Antibody variants against a bacterial solute-binding protein

The target is a bacterial protein annotated as containing a family 5 solute-binding domain, and the sequence here may be only one domain of it. Its binding site spans helices, loops and short stretches of strand, mixing hydrophobic side chains with many acidic ones.

Target sequence: MVRDGLVFKDEDGQVIFNQYSFCELVKHLLVELVGISYEEASQTVERSPLAAPVSNVMGVAVFSHDLPYYWAMFFYYGNGYWWEKGIPAQPEDMDAYEALEKKIMEEFDLKEPFEWE

Starting antibody Fv: VH: EVQLVQSGAEVKKPGSSVKVSCKASGYRFKLSDFHWVRQAPGQGLEWIGEIIPLYDKGNYNQKFKDRATLTVDKSTSTAYMELSSLRSEDTAVYYCAREDPKIRGYELLAIWGQGTLVTVSS VL: DIQMTQSPSSVSASVGDRVTITCKASQGIYKWYAWYQQKPGKSPKLLIYASNKLASGVPSRFSDSGSGTDFTLTISSLQPEDFATYFCQQTNELPFTFGGGTKVEIK

Computed backbone of the complex, before any changes:
């Protein structure tokens, strides 16, 4: 089961990975941006590496490198979704996207997915 | 504060190679991408490529793909750009630049090194 | 590749003048672009990104407008420190490409 508050350390410092919050953010992005049910979004995320155990800072860093938008589209539509499916590689309206992220996080009381030290 | 400090100026002969270093400090090296841009004297800016330290993956401008190699050394927080088969038209100031981690999702060249002049002459 | 066509190549202006610089992309880039200022002997400095978002420390006399393919950088009242070369850049797709630059010179 995914949970928040996972702490990983390396020679450079630490990160708190709020994996539950990250997974919920991605699920709700799928609901809002793709228009699928929360149940289908949950199945998509729970089958993906997003919900798998993470063991070190490098594993967390991979997920934090890209927007939650990228991971939502990647795991729903597949690798190369922008050239294979015509789905925009990045949010077309970044301001609207950032507002959507904040709205989801506030509505569902989600923590920041990545707290880097 | 995030800083990018590049290696010093180089004078090279045609046909040789140059390797420019870019040492990052003040931020986690592996959390953002490094970009390389060059500027010939009196000319505009030209993007050479990027290196994604997390994946050890370079994406190159097609113009440079056969001659440029971008690498990173995570242990020293240093990015490298190597350009081979140098010609006189490769004379330029070479910059490293990176994204500002506080400006998420925009892929902007917010933080720049001081530049490295590479002169290619016979 | 997306071509960025910047005009004019240079402009002569006086302190206090309003200066406009135009950049045109060869295809739609939404708001995925940025403006840079470069003074002689210095690295480029990010000014504006993603339509009218000012980088830290950039004075409010700098603004831009546009979307799609046509973009304009405006300096509302030119100051002595604004004499520089300005570049637009698209960040919509790789390879990133820059406009040819506009040198703003003292009249």
């Amino acid at each position: 089961m995914v949970r928040d508050g996972l702490v990983f350390k390396d020679e450079d410092g630490q990160v708190i990975f709020n994996q539950y919050s990250f997974c919920e953010l991605v699920k709700h992005l799928l609901v809002e941006l793709v228009g699928i049910s929360y149940e289908e979004a949950s199945q998509t995320v729970e089958r993906s590496p997003l919900a798998a155990p993470v063991s070190n800072v490098m594993g967390v860093a991979v997920f934090s490198h890209d927007l939650p938008y990228y991971w939502a589209m990647f795991f729903y539509y597949g690798n190369g979704y922008w050239w294979e499916k015509g789905i925009p590689a990045q949010p077309e309206d970044m301001d609207a996207y950032e507002a959507l992220e904040k709205k989801i996080m506030e509505e569902f009381d989600l923590k920041e997915p990545f707290e880097w030290e | 504060e995030v800083q990018l400090v590049q290696s010093g100026a180089e004078v090279k002969k045609p046909g040789s190679s140059v390797k420019v270093s870019c040492k990052a400090s003040g931020y986690r090296f592996k959390l953002s991408d490094f970009h390389w841009v060059r500027q010939a004297p009196g000319q505009g800016l030209e993007w050479i490529g990027e290196i994604i330290p997390l994946y050890d993956k370079g994406n190159y401008n097609q113009k440079f793909k056969d001659r440029a190699t971008l690498t990173v050394d995570k242990s020293t927080s240093t990015a490298y750009m190597e350009l081979s088969s140098l010609r006189s038209e490769d004379t330029a100031v070479y910059y490293c630049a990176r994204e500002d981690p506080k400006i998420r999702g925009y892929e902007l060249l917010a933080i720049w090194g001081q530049g490295t002049l590479v002169t290619v002459s016979s | 590749d997306i071509q960025m066509t910047q005009s004019p190549s240079s402009v002569s202006a006086s302190v206090g003048d309003r200066v406009t610089i135009t950049c045109k992309a060869s295809q739609g880039i939404y708001k995925w672009y940025a403006w840079y200022q470069q003074k002689p002997g210095k690295s480029p400095k990010l000014l504006i990104y993603a339509s009218n978002k000012l980088a830290s420390g950039v004075p409010s006399r700098f603004s831009d407008s546009g979307s799609g393919t046509d973009f304009t950088l405006t300096i509302s009242s030119l100051q002595p420190e604004d004499f520089a070369t300005y570049f637009c850049q698209q960040t919509n797709e790789l390879p990133f490409t820059f406009g040819g630059g506009t040198k703003v010179e003292i009249k």

Binder residues are marked HC (heavy chain) or LC (light chain) and numbered sequentially along each chain; unmarked residues belong to the target. All structures and effects on binding are computed predictions, presumably reasonable but not measured. Each variant is made from and compared with the baseline, the best design so far.

1. How does HC I52T alter the way the binder recognises the target? Predicted recognition worsens. HC Ile52, in CDR-H2, only grazes target His65, and the variant cannot be placed reliably on the target. The smaller, more polar threonine may support the loop less well, but so faint a contact explains little.

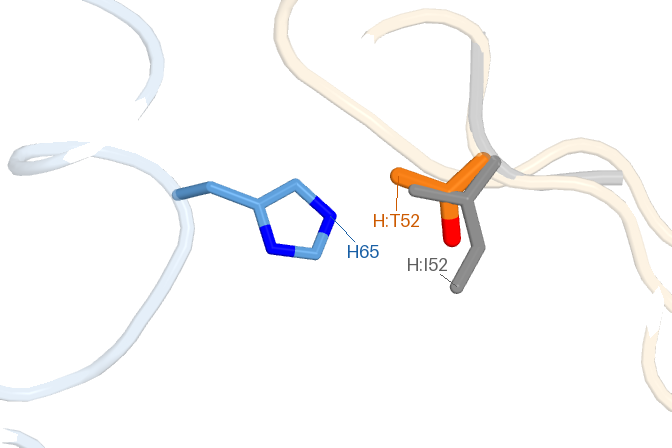
HC I52T beside target His65, with the old side chain gray, the new one orange and the target blue. The close-ups each come from a single predicted structure, whose polar contacts are dashed; the text follows the consensus of the predictions, so the two can differ.

2. Does HC R28K damage the interface? Yes, binding likely suffers. HC Arg28, in CDR-H1, forms a salt bridge with Asp10 and rests against Asp12, Gly13 and Trp116. Lysine keeps the charge yet yields no dependable model of the complex, suggesting that arginine's reach or flat guanidinium group matters too.

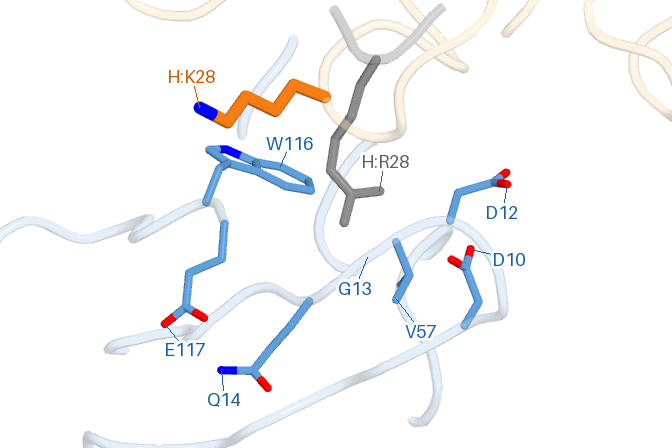
HC R28K with target Asp10, Asp12, Gly13 and Trp116.

3. Does HC L31I together with HC G105V help, hurt or make no difference? The pair is predicted to hurt. HC Leu31, in CDR-H1, lies against Trp116, while HC Gly105, in CDR-H3, brushes Leu67, Gln90 and Met94. The variant's placement is uncertain. Branching near the backbone could strain either loop, but neither substitution can be blamed alone.

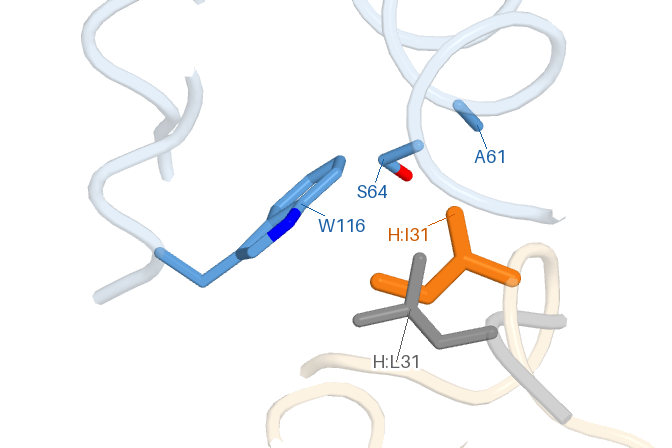
HC L31I with target Ala61, Ser64 and Trp116.

4. Does HC L31F leave the target bound more firmly than the baseline does? No, the expected hold is weaker. With no trustworthy structure for the variant, there is no telling what replaces leucine's contact with Trp116. Phenylalanine is also hydrophobic, but its rigid ring may be the wrong shape.

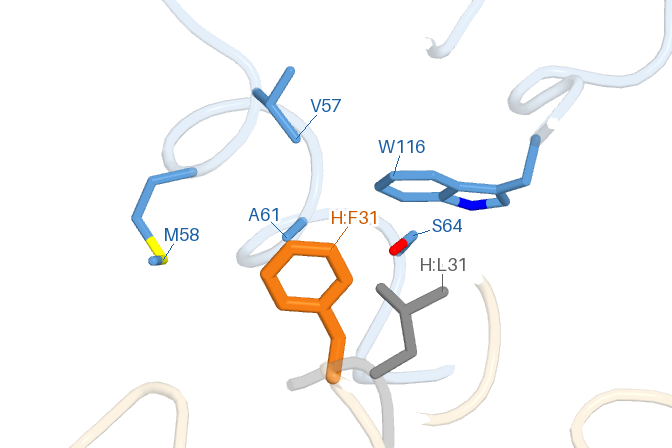
HC L31F with target Val57, Met58, Ala61, Ser64 and Trp116.

5. Are HC R28Q and HC Y55L together likely to make the binder stickier? No, likely less sticky. Glutamine lacks the charge for HC Arg28's salt bridge to Asp10, and leucine removes the CDR-H2 ring that leans on Val62. Either loss could matter, and the new contacts cannot be modelled with confidence.

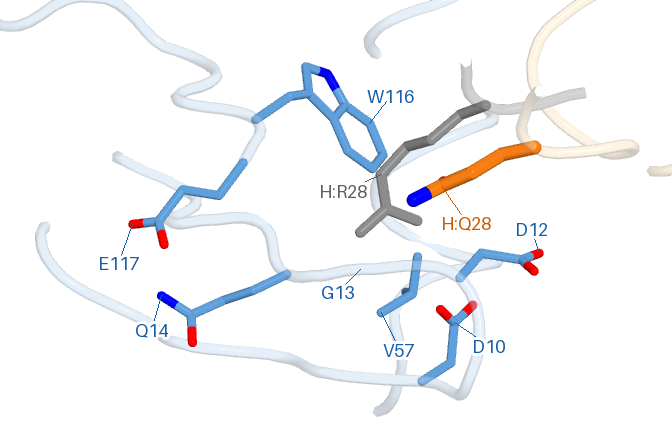
HC R28Q with target Asp10, Asp12, Gly13 and Trp116.

6. Would HC L54M make the binder better? Probably not; it looks worse. HC Leu54, in CDR-H2, sits against Met58, Ala61 and His65 along a target helix. The variant settles into no convincing arrangement, perhaps because the longer, more flexible methionine fits this surface poorly.

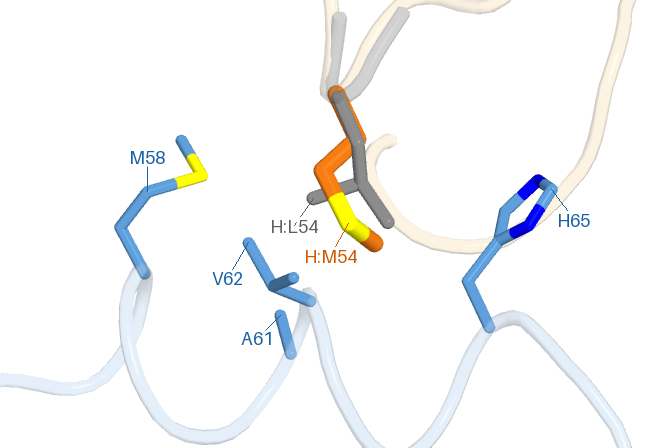
HC L54M with target Met58, Ala61, Val62 and His65.

7. How does HC L54Y alter recognition of the target? Recognition is predicted to worsen. A large ring replaces the leucine that meets Met58, Ala61 and His65, and the bound position becomes unclear. Taken with methionine, this suggests limited room against the helix.

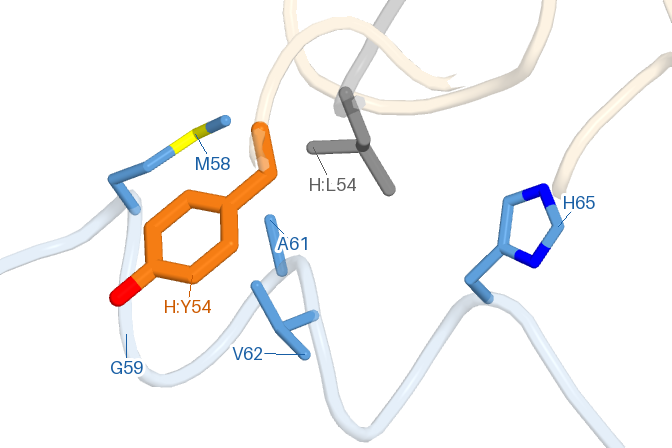
HC L54Y with target Met58, Ala61, Val62 and His65.

8. Does HC L54V damage the interface? No, it likely benefits binding greatly. Valine keeps the contacts with Ala61 and His65 and touches Val62 in place of Met58. Elsewhere, HC Asp33 and HC Tyr55 gain packing against His65, and HC Lys30 gains a salt bridge to Glu11. A compact side chain plausibly lets the neighbouring loops approach more closely than leucine, methionine or tyrosine allows. This variant replaces the starting design as the baseline.

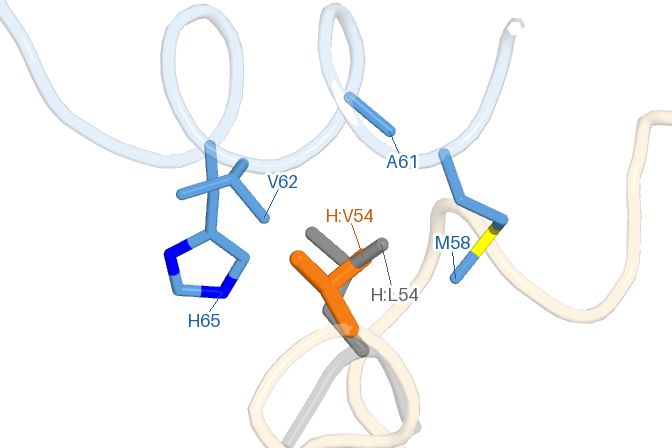
HC L54V with target Met58, Ala61, Val62 and His65.

9. Is LC N92I helpful, harmful or neutral? About neutral, by prediction. LC Asn92, in CDR-L3, makes a backbone hydrogen bond to Gln90, whereas isoleucine hardly reaches that residue. LC Thr91 also loses its backbone hydrogen bond to Gln90, and LC Trp32 its packing against Pro91. The contacts do not explain why these losses cost so little. The baseline stays.

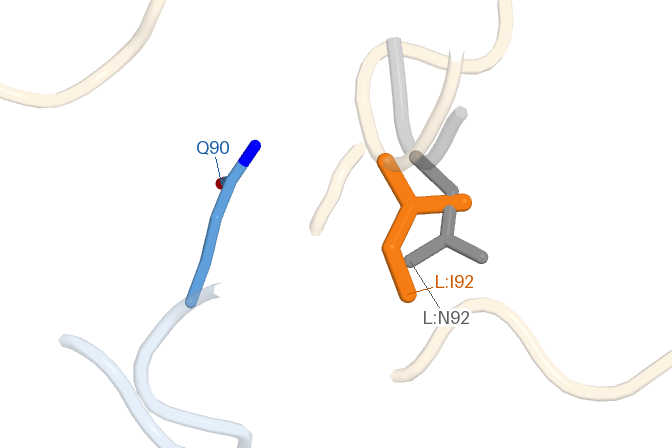
LC N92I beside target Gln90.

10. Does LC W32Y leave the target more firmly bound? Yes, far more firmly in the prediction. LC Trp32, in CDR-L1, lies against Gln90, Pro91 and Met94 and hydrogen-bonds to the Pro91 backbone. Tyrosine preserves all of this except the Met94 contact. HC Arg104 gains a salt bridge to Glu98 and LC Asn92 a hydrogen bond to Gln90, while LC Thr91 loses its backbone bond to Gln90. The smaller ring may let both chains seat better. This variant becomes the baseline.

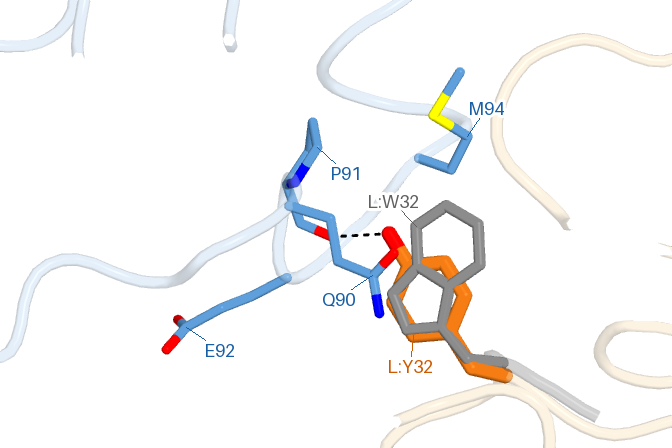
LC W32Y with target Gln90, Pro91, Glu92 and Met94.

11. Is HC R104W likely to make the binder stickier? No, likely far less sticky. HC Arg104, in CDR-H3, rests on Leu67 and forms salt bridges with Glu98 and Glu101. Tryptophan touches Asp66 and Leu67 but forfeits the bridges. HC Val54 picks up Met58, and LC Asn92 loses a hydrogen bond to Gln90. Extra packing seems a poor substitute for positive charge at this acidic patch.

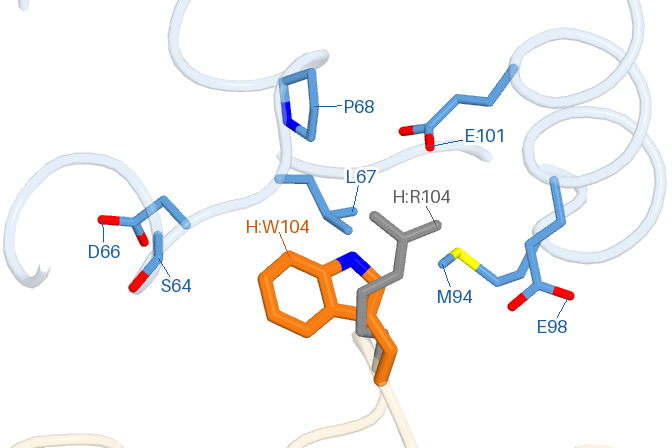
HC R104W with target Asp66, Leu67, Glu98 and Glu101.

12. Would HC K30I with HC E107K make the binder better? Probably, yes. HC Lys30, in CDR-H1, forms salt bridges with Asp10, Glu11 and Asp12 and touches Met58. Isoleucine gives up the bridges and nestles against Met58 and Ala61, while HC Arg28 loses contact with Gly13. At HC position 107, in CDR-H3, neither glutamate nor lysine touches the target steadily. The gain could reflect hydrophobic packing, a charge reversal that suits an acidic target, or both. The pair is carried into the new baseline.

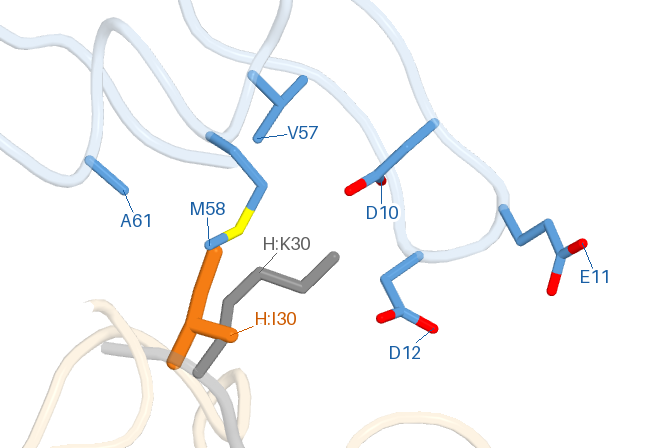
HC K30I with target Asp10, Glu11, Asp12, Met58 and Ala61.

13. How does HC K107R alter recognition? Predicted recognition is essentially unchanged. Neither side chain makes a lasting target contact, though HC Arg28 regains its touch on Gly13. Both are positive, so any longer-range attraction is presumably preserved. The baseline keeps lysine.

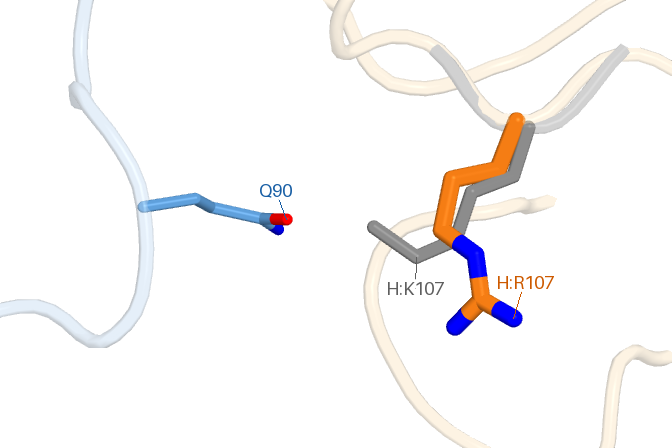
HC K107R with target Gln90.

14. Does LC Y30K damage the interface? No, binding likely holds. LC Tyr30, in CDR-L1, lies against Glu92 and hydrogen-bonds to it. Lysine keeps the packing and forms a salt bridge instead, while LC Tyr32 loses its packing against Pro91. The exchange appears roughly even, and the baseline keeps tyrosine.

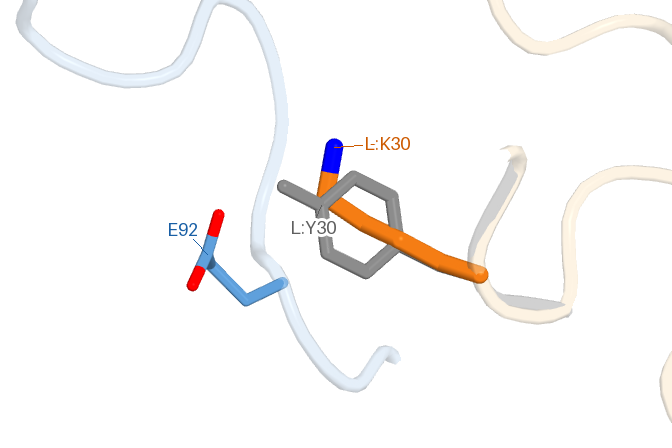
LC Y30K beside target Glu92.

The best design overall carries HC K30I, HC L54V, HC E107K and LC W32Y. It is predicted to bind far better than the start, and its interface is modelled with confidence.

Final sequence: VH: EVQLVQSGAEVKKPGSSVKVSCKASGYRFILSDFHWVRQAPGQGLEWIGEIIPVYDKGNYNQKFKDRATLTVDKSTSTAYMELSSLRSEDTAVYYCAREDPKIRGYKLLAIWGQGTLVTVSS VL: DIQMTQSPSSVSASVGDRVTITCKASQGIYKYYAWYQQKPGKSPKLLIYASNKLASGVPSRFSDSGSGTDFTLTISSLQPEDFATYFCQQTNELPFTFGGGTKVEIK

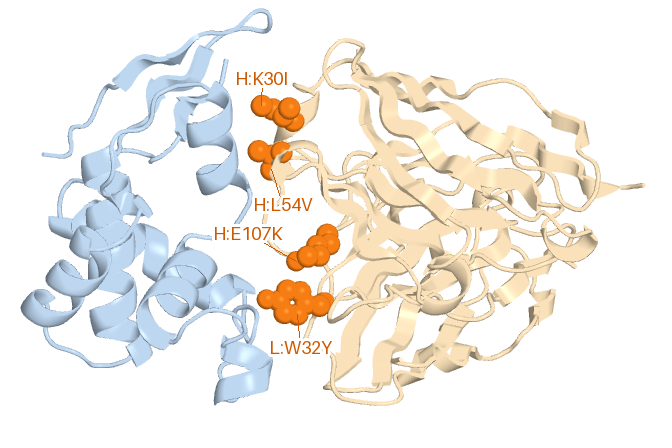
The whole final complex, with the target pale blue, the binder pale orange and side chains that differ from the start as orange spheres.

Along the target helix from Met58 to His65, the predictions favor compact hydrophobic packing, above all valine at HC position 54. HC Ile30 also lies there, though its benefit is seen only together with HC Lys107. HC Asp33, HC Ile52 and HC Tyr55 gather around His65, with that tyrosine also hydrogen-bonding to Asp66, and the framework's HC Lys74 touches Met58.

At the acidic patches, the predictions favor HC Arg28 facing Asp10 and HC Arg104 facing Glu98 and Glu101. They also favor HC Leu31 against Trp116 and LC Tyr32 against Gln90 and Pro91. HC Tyr106 on Met94 and LC Lys53 paired with Asp95 contribute contacts but are not varied. There is latitude for tyrosine or lysine at LC position 30, asparagine or isoleucine at LC position 92, and lysine or arginine at HC position 107.

The predictions argue against long or bulky side chains at HC position 54, phenylalanine at HC position 31, threonine at HC position 52, tryptophan at LC position 32, and giving up HC Arg28 or HC Arg104.